Researcher: The target is a bacterial DUF5069 domain-containing protein: MKIPGLRSDYEQIGGLVYFGRMLDKIRLKAAGKLPADFYTGTADRTHFDARCCTFLHVAYDALTARVLQGGSDEEILQWCFEHGRRPSTDEIEIWNGFMTKRGWRDGGSPELAQAKRAAGLANRDDIQTWFDLHIAEEA

The starting design is a 73-residue minibinder: GLTEEEEERLENERDFLRQMRRLAFRFYSIAEQFKKVAKGEMTEEEEKEFFQFAADTLEALVEILRKHEEQNQ

Here is the predicted structure of the unmutated complex.
């Protein structure tokens, strides 16, 4: 089932994949509307919230506070650039390349295979990335 | 076609099953990490992160089970 107000990992804000979905999760959780199986935060440094905050040099808790003050996604991204760092065009391309392929022939592949088995999707060869798995699980 | 009530029940069941599958994956990971703790194979920083992740996972489970109970009353 689709979660109202939750964008795909693939959707871009300021050219960055995932960032918009991270903001959606923050907003949904604050509103009591994010199902508890959706992970948030940085306790697991391999999860995408932690990677995104590391990439932008912002603390997740500070970002959460900023998101809850309101404003557009672009205003919040600009805040990240000012309080963390602004990636170059090349760094954005590298970020998007890594994130959209996470789970395909990389260090995340064993966990993706386990997650696919747990979801009954082990025979789905068209699901090769974590982003693809999320689409399938949330359809 | 289905009524709105029947559609809501089917959606709640699909959500619950997704939640169970995702939690099953997390518990597999937690079990493996407990083995590492027992063998002394984690740094202090890794243990701290793991304990937070495990605690968060338990909190999610309790919330999911409570909501499921409420939906079936």
């Amino acid at each position: 089932m689709k979660i109202p107000g939750l964008r795909s990992d693939y959707e871009q804000i300021g050219g960055l994949v995932y960032f918009g979905r991270m903001l959606d999760k923050i907003r949904l959780k604050a509103a009591g509307k994010l199902p508890a199986d959706f992970y948030t935060g940085t306790a697991d440094r391999t999860h995408f919230d932690a990677r995104c905050c590391t990439f932008l040099h912002v603390a997740y808790d500070a970002l959460t506070a900023r998101v809850l003050q309101g404003g557009s996604d672009e205003e919040i991204l600009q805040w990240c650039f000012e309080h963390g760092r602004r990636p170059s065009t090349d760094e954005i391309e590298i970020w998007n390349g890594f994130m959209t392929k996470r789970g395909w022939r990389d260090g995340g592949s064993p966990e993706l295979a386990q997650a696919k088995r747990a979801a009954g999707l082990a025979n789905r060869d068209d699901i090769q990335t974590w982003f693809d798995l999320h689409i399938a699980e949330e359809a | 076609g289905l009524t709105e009530e029947e559609e809501e029940r089917l959606e709640n069941e699909r959500d619950f099953l997704r939640q169970m599958r995702r939690l099953a994956f997390r518990f597999y990971s937690i079990a493996e990490q407990f083995k590492k703790v027992a063998k002394g194979e984690m740094t202090e920083e890794e243990e701290k992160e793991f304990f937070q992740f495990a605690a968060d996972t338990l909190e999610a489970l309790v919330e999911i089970l409570r909501k499921h109970e409420e939906q079936n009353q």

How does it sit?

Modeller: Nothing here is measured; every structure and effect on binding is a model's prediction. On binder helix 1, R18, Q19, R22 and R26 gather around target loop residue D37, while F25 lies against the target's helical E111, Q114, A115 and W130. Binder helix 2 runs along target loop residues A36, Y39 and A43 to R45.

Researcher: Take Y28Q/E49V/I64W. Binder Y28 grazes target Q114, E49 meets target R45, and I64 meets target A36. Is this mutant predicted to bind more poorly than the start?

Modeller: Yes, far more poorly. No reliable pose emerges, so there are no new contacts to explain why.

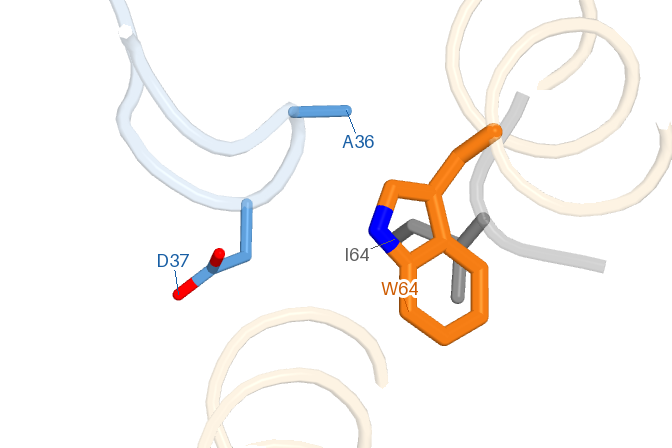
I64W overlaid on the earlier pose near target A36 and D37, with the old side chain gray, the new orange and target residues blue. Dashes in these pictures mark polar contacts in a single prediction; the text goes by what most predictions agree on, which may be fewer bonds.

Researcher: Binder S29 has no steady target contact. Which describes S29M in the predictions, stronger or weaker?

Modeller: Stronger, and it becomes the incumbent. Methionine reaches target E111, probably extending the packing beside binder F25, one helical turn away.

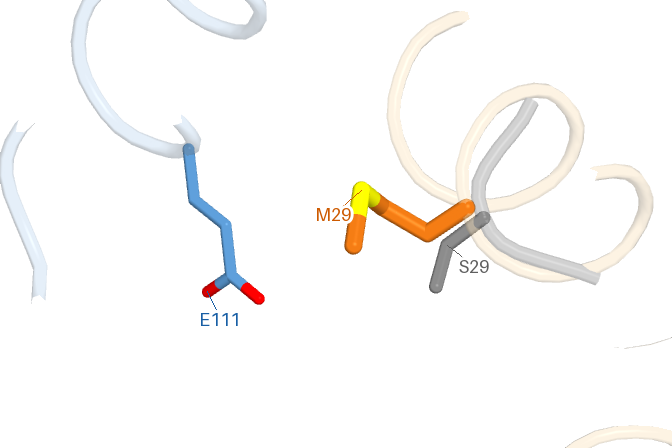
S29M with target E111.

Researcher: Binder D15 now only brushes target M1. Is D15P predicted to bind more strongly?

Modeller: No, about as well, so it is not kept. Proline rests on target M1 while binder E11 loses that contact, perhaps an even trade.

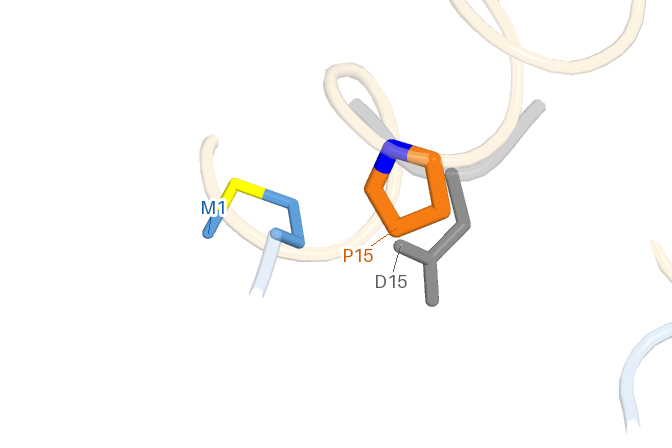
D15P with target M1.

Researcher: In R14K/A24P/E49G/E63R, the old residues graze target M1, graze A118, pair with R45 and lie on A36, respectively. Is predicted binding poorer?

Modeller: Yes, much poorer. Binder K14 meets target M1, but G49 loses the salt bridge and R63 scarcely reaches target A36. Proline within helix 1 may also distort it.

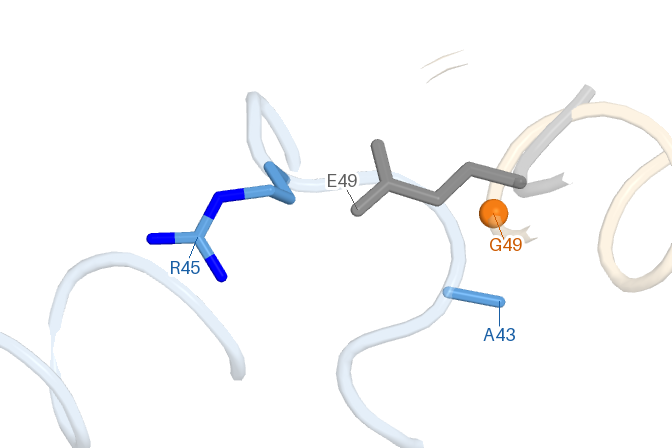
E49G with target A43 and R45.

Researcher: Consider R9K/Q52L/D56I. Binder R9 has no steady contact, Q52 rests on target A43, and D56 skims it. Is the prediction stronger or weaker?

Modeller: Stronger, and all three carry forward. Their contacts hardly differ, though binder R21 gains target A118 and L23 gains target D37. Nonpolar side chains may suit target A43's methyl group, but no change is isolated.

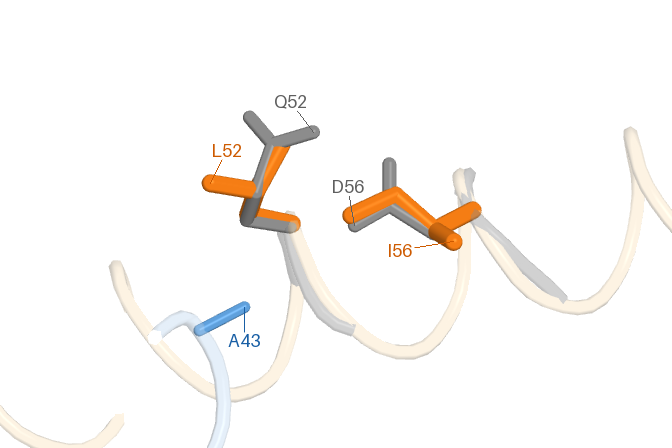
Q52L and D56I with target A43.

Researcher: Binder Q71 has no lasting target contact. Is Q71L expected to be stronger?

Modeller: No, about equal, and the incumbent stays. Leucine makes no steady contact either.

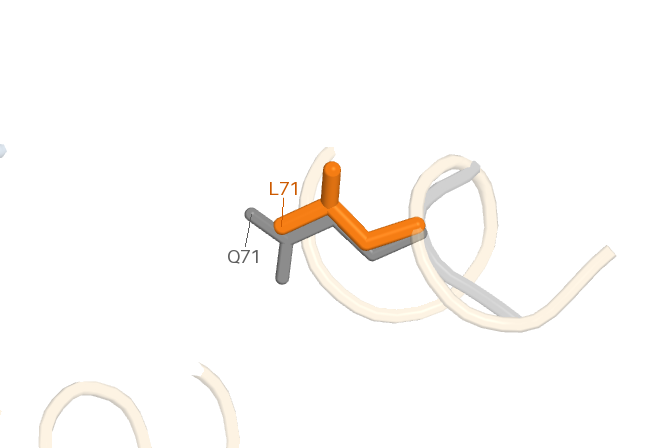
Q71L, with no target residue close enough to draw.

Researcher: Binder R18 forms a salt bridge with target D37 and lies against F38 and E137. Is R18N a poorer binder in the model?

Modeller: Yes, far poorer. Asparagine only brushes target M1, and binder R22 loses packing against target D37 and E137. This acidic patch apparently needs arginine's reach and positive charge.

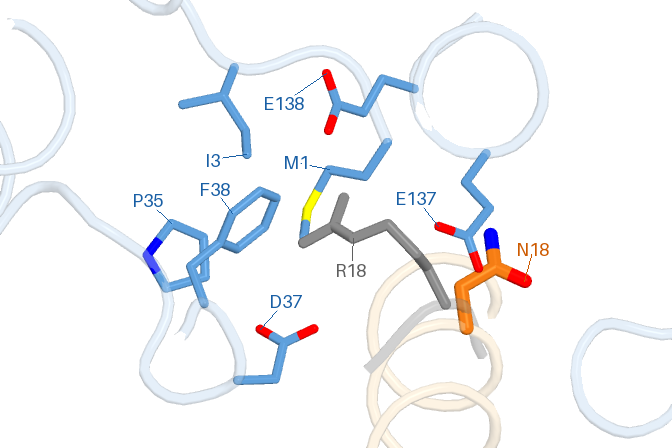
R18N with target residues including D37, F38 and E137.

Researcher: In D15E/F53S/T57V, binder D15 touches target M1, F53 covers target Y39, A43 and D44, and T57 has no steady partner. Is predicted binding stronger or weaker?

Modeller: Weaker. Binder E15 keeps its contact and V57 finds none, while S53 retains only target A43. Serine may be too short to span this loop. Both binder R18 and R22 also lose packing on target E137.

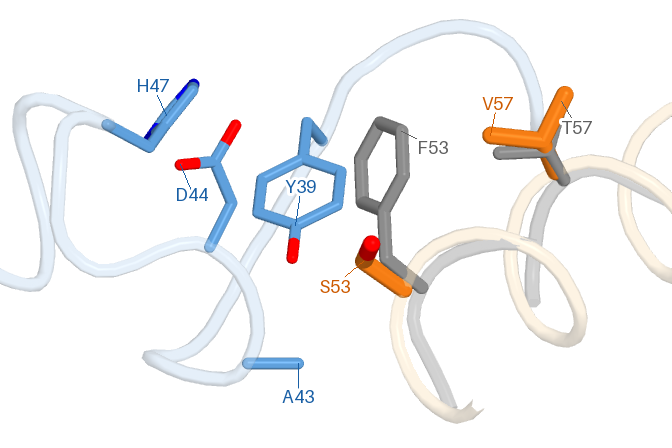
F53S and T57V with target Y39, A43, D44 and H47.

Researcher: Take E11K/Q19Y/R22Y/R26Y. Binder E11 touches target M1, Q19 and R26 hydrogen-bond to target D37, and R22 forms salt bridges with target D37, E137 and E138. Is it predicted to be stronger?

Modeller: No, far weaker, with no dependable pose. Tyrosines cannot replace those salt bridges and may crowd target D37.

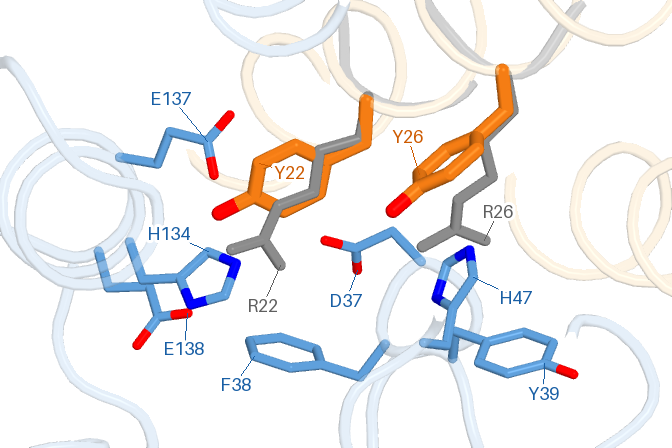
R22Y and R26Y overlaid on the earlier pose near target D37, E137 and E138.

Researcher: R22D/F25R/L52V/I64N alters binder R22 at the acidic patch, F25 against target W130 and its neighbours, L52 on target A43, and I64 on target A36. Is the prediction poorer?

Modeller: Yes, much poorer, and the binder's placement is uncertain. Aspartate would face like charges, one plausible cause among four changes.

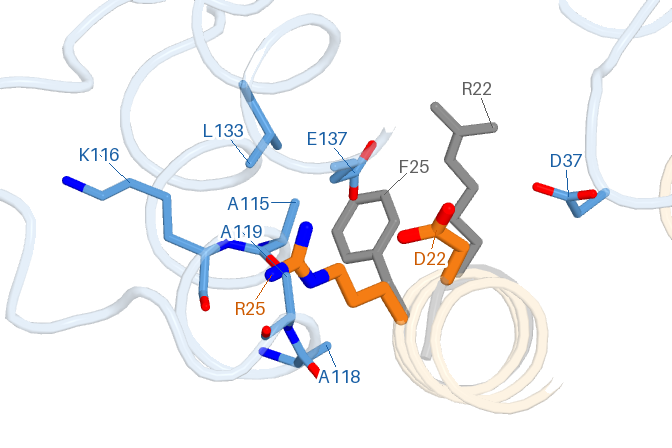
F25R and R22D overlaid on the earlier pose near target D37, A115 and E137.

Researcher: In R14E/F25R/F51Y, binder R14 grazes target M1, F25 fills its helical site, and F51 has no steady contact. Stronger or weaker, as modelled?

Modeller: Far weaker. Binder R25 gains a salt bridge to target E137, but of its former partners keeps only A115. E14 and Y51 have no steady contacts. The charge pair seemingly cannot repay the lost ring packing.

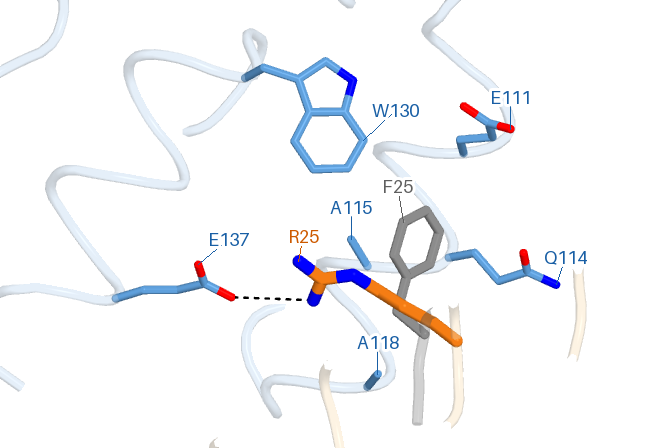
F25R with target residues including A115, W130 and E137.

Researcher: For R14M/D15E/L23F/F25Y, binder R14 and D15 sit by target M1, L23 touches target D37, and F25 meets W130 and its neighbours. Is expected binding stronger?

Modeller: No, much weaker. Binder Y25 only skims target Q114, suggesting even an added hydroxyl fits badly. However, binder E15 also brings negative charge near target D37, and R18 loses its salt bridge there, so the cause is ambiguous.

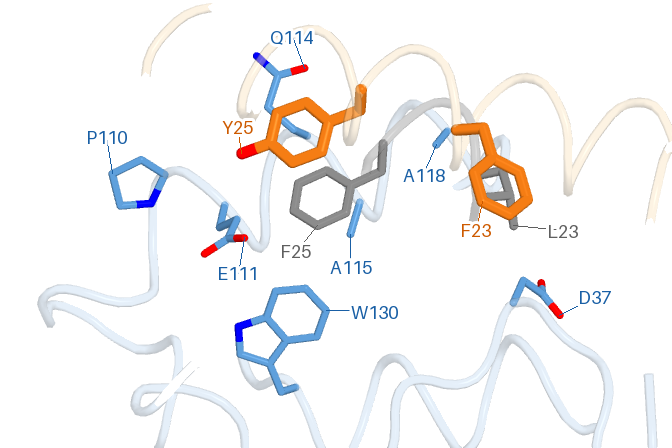
F25Y and L23F with target residues including D37, Q114 and W130.

Researcher: In R14E/R21E/F53I, binder R14 brushes target M1, R21 lies across target A118 and A119, and F53 covers the Y39 loop. Is it predicted to be poorer?

Modeller: Yes, by far, and no trustworthy pose results. Turning two arginines into glutamates probably disfavors approach to an acidic surface.

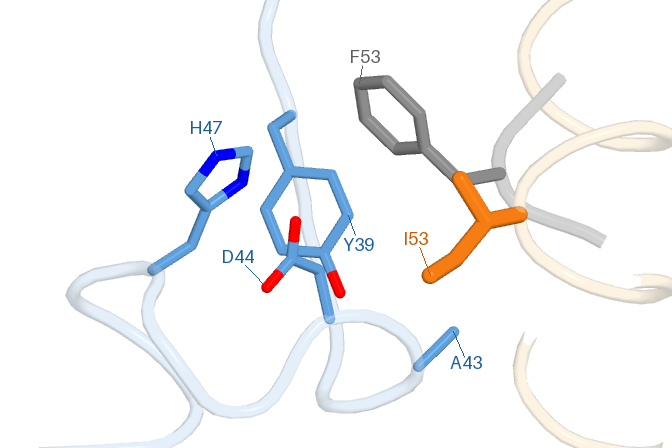
F53I with target Y39, A43, D44 and H47.

Researcher: Consider R18Q/R21L/E49S. Binder R18 pairs with target D37, R21 spans target A118 and A119, and E49 pairs with target R45. Stronger or weaker in the predictions?

Modeller: Far weaker. Both salt bridges vanish, and binder L21 keeps only target A118. Glutamine at 18, like asparagine, merely grazes target M1, again suggesting that a neutral amide is insufficient.

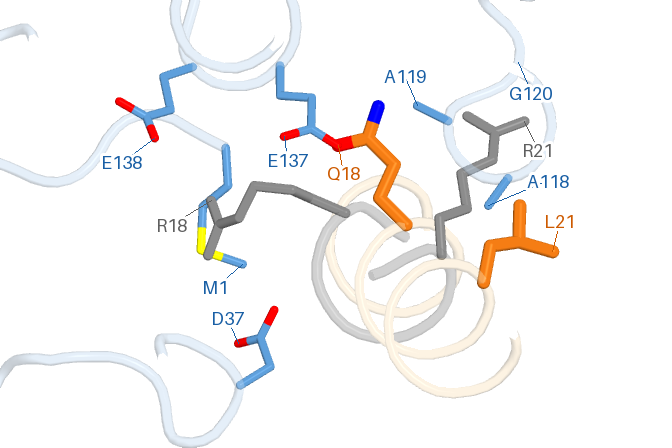
R18Q and R21L with target residues including D37, A118 and A119.

Researcher: In L23M/I30L/Q33K/F53N, binder L23 touches target D37, I30 and Q33 lack steady contacts, and F53 covers target Y39, A43 and D44. Is it predicted to be stronger?

Modeller: Yes, stronger, and all four join the incumbent. Binder N53 hydrogen-bonds to target Y39 and the A43 backbone while still touching D44; the other three have no steady contacts. Binder E49 gains a hydrogen bond to target R45's backbone. The amide may engage this loop where serine falls short, though it is never tested alone.

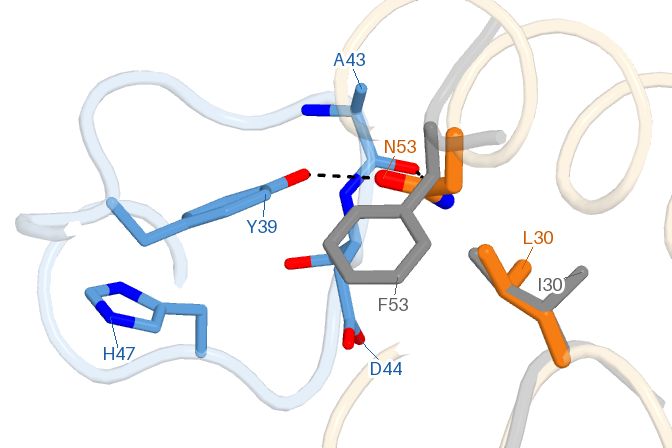
F53N and I30L with target Y39, A43, D44 and H47.

Researcher: Take Q19N/F25L/L52N. Binder Q19 hydrogen-bonds to target D37, F25 occupies the W130 site, and L52 rests on target A43. Is modelled binding poorer?

Modeller: Yes, far poorer, without a convincing pose. Shorter reach at 19, a lost ring at 25 and polarity at 52 could each contribute.

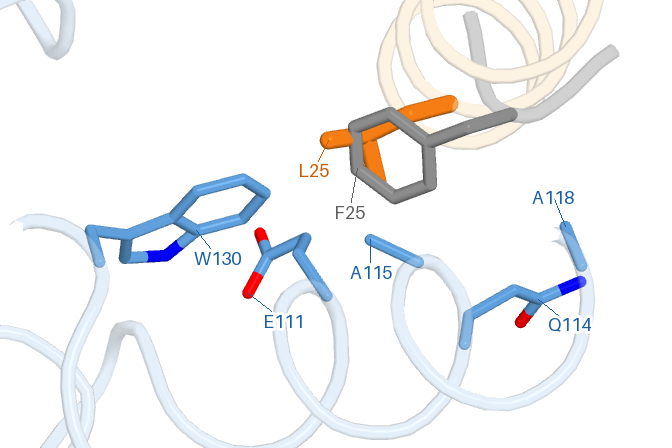
F25L with target E111, Q114, A115, A118 and W130.

Researcher: In A31G/R66E/Q71L, none of the old residues steadily touches the target. Is the prediction stronger or weaker?

Modeller: Neither; it is about equivalent and is not kept. The replacements also lack steady contacts. Binder R21 gains a hydrogen bond to target A119's backbone, while Q19 loses its bond to target D37.

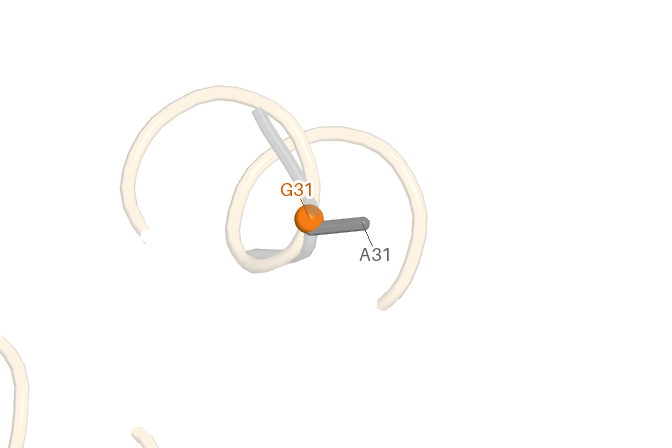
A31G, with no target residue near enough to show.

Researcher: For R22I/F25Q/E49L/I64N, binder R22 bridges to the acidic patch, F25 meets target W130, E49 pairs with target R45, and I64 touches target A36 and D37. Is predicted binding stronger?

Modeller: No, far weaker, with no settled pose. Removing charge from salt bridges while making nonpolar contacts polar probably mismatches both kinds of site.

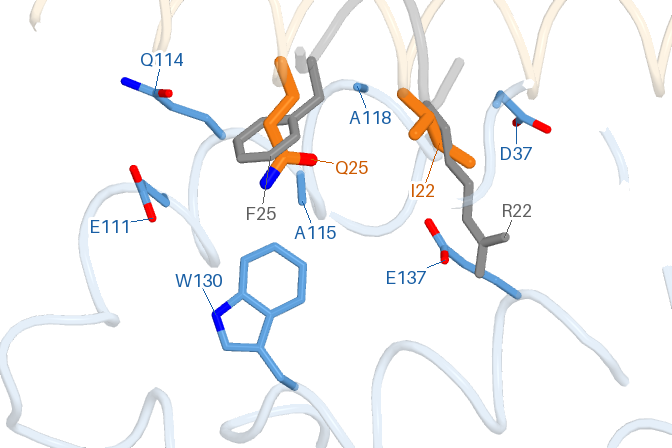
R22I and F25Q overlaid on the earlier pose near target D37, W130 and E137.

Researcher: Which design is best overall?

Modeller: The one carrying R9K/L23M/S29M/I30L/Q33K/Q52L/F53N/D56I, predicted to bind far better than the start, with a confidently modelled interface: GLTEEEEEKLENERDFLRQMRRMAFRFYMLAEKFKKVAKGEMTEEEEKEFFLNAAITLEALVEILRKHEEQNQ

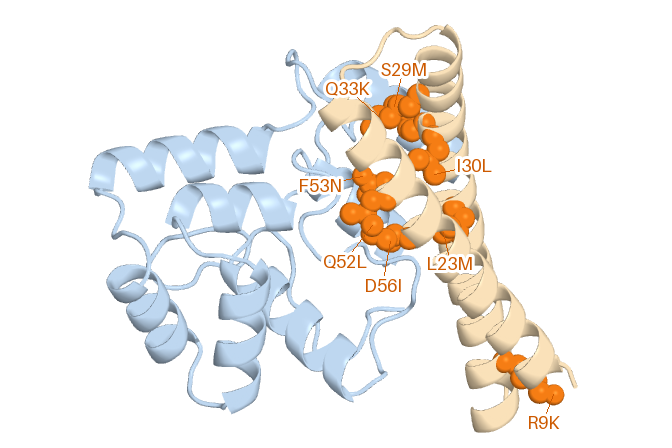
The final complex, with the target pale blue, the binder pale orange and changed side chains as orange spheres.

Researcher: What does this target want from a binder?

Modeller: The predictions favor arginines at binder 18 and 22 against target D37, E137 and E138, with Q19 and R26 hydrogen-bonding to D37. They favor phenylalanine at 25 against the target helices, flanked by R21 and M29. On binder helix 2, they favor glutamate at 49 for target R45, nonpolar residues at 52 and 56 near target A43, and asparagine at 53 for the Y39 loop.

They disfavor losing those arginines, adding acidic residues near target D37, or replacing binder F25, even with tyrosine. Only R18 and M29 among these preferences are supported by single changes; the rest are inferred from contacts and combined mutants.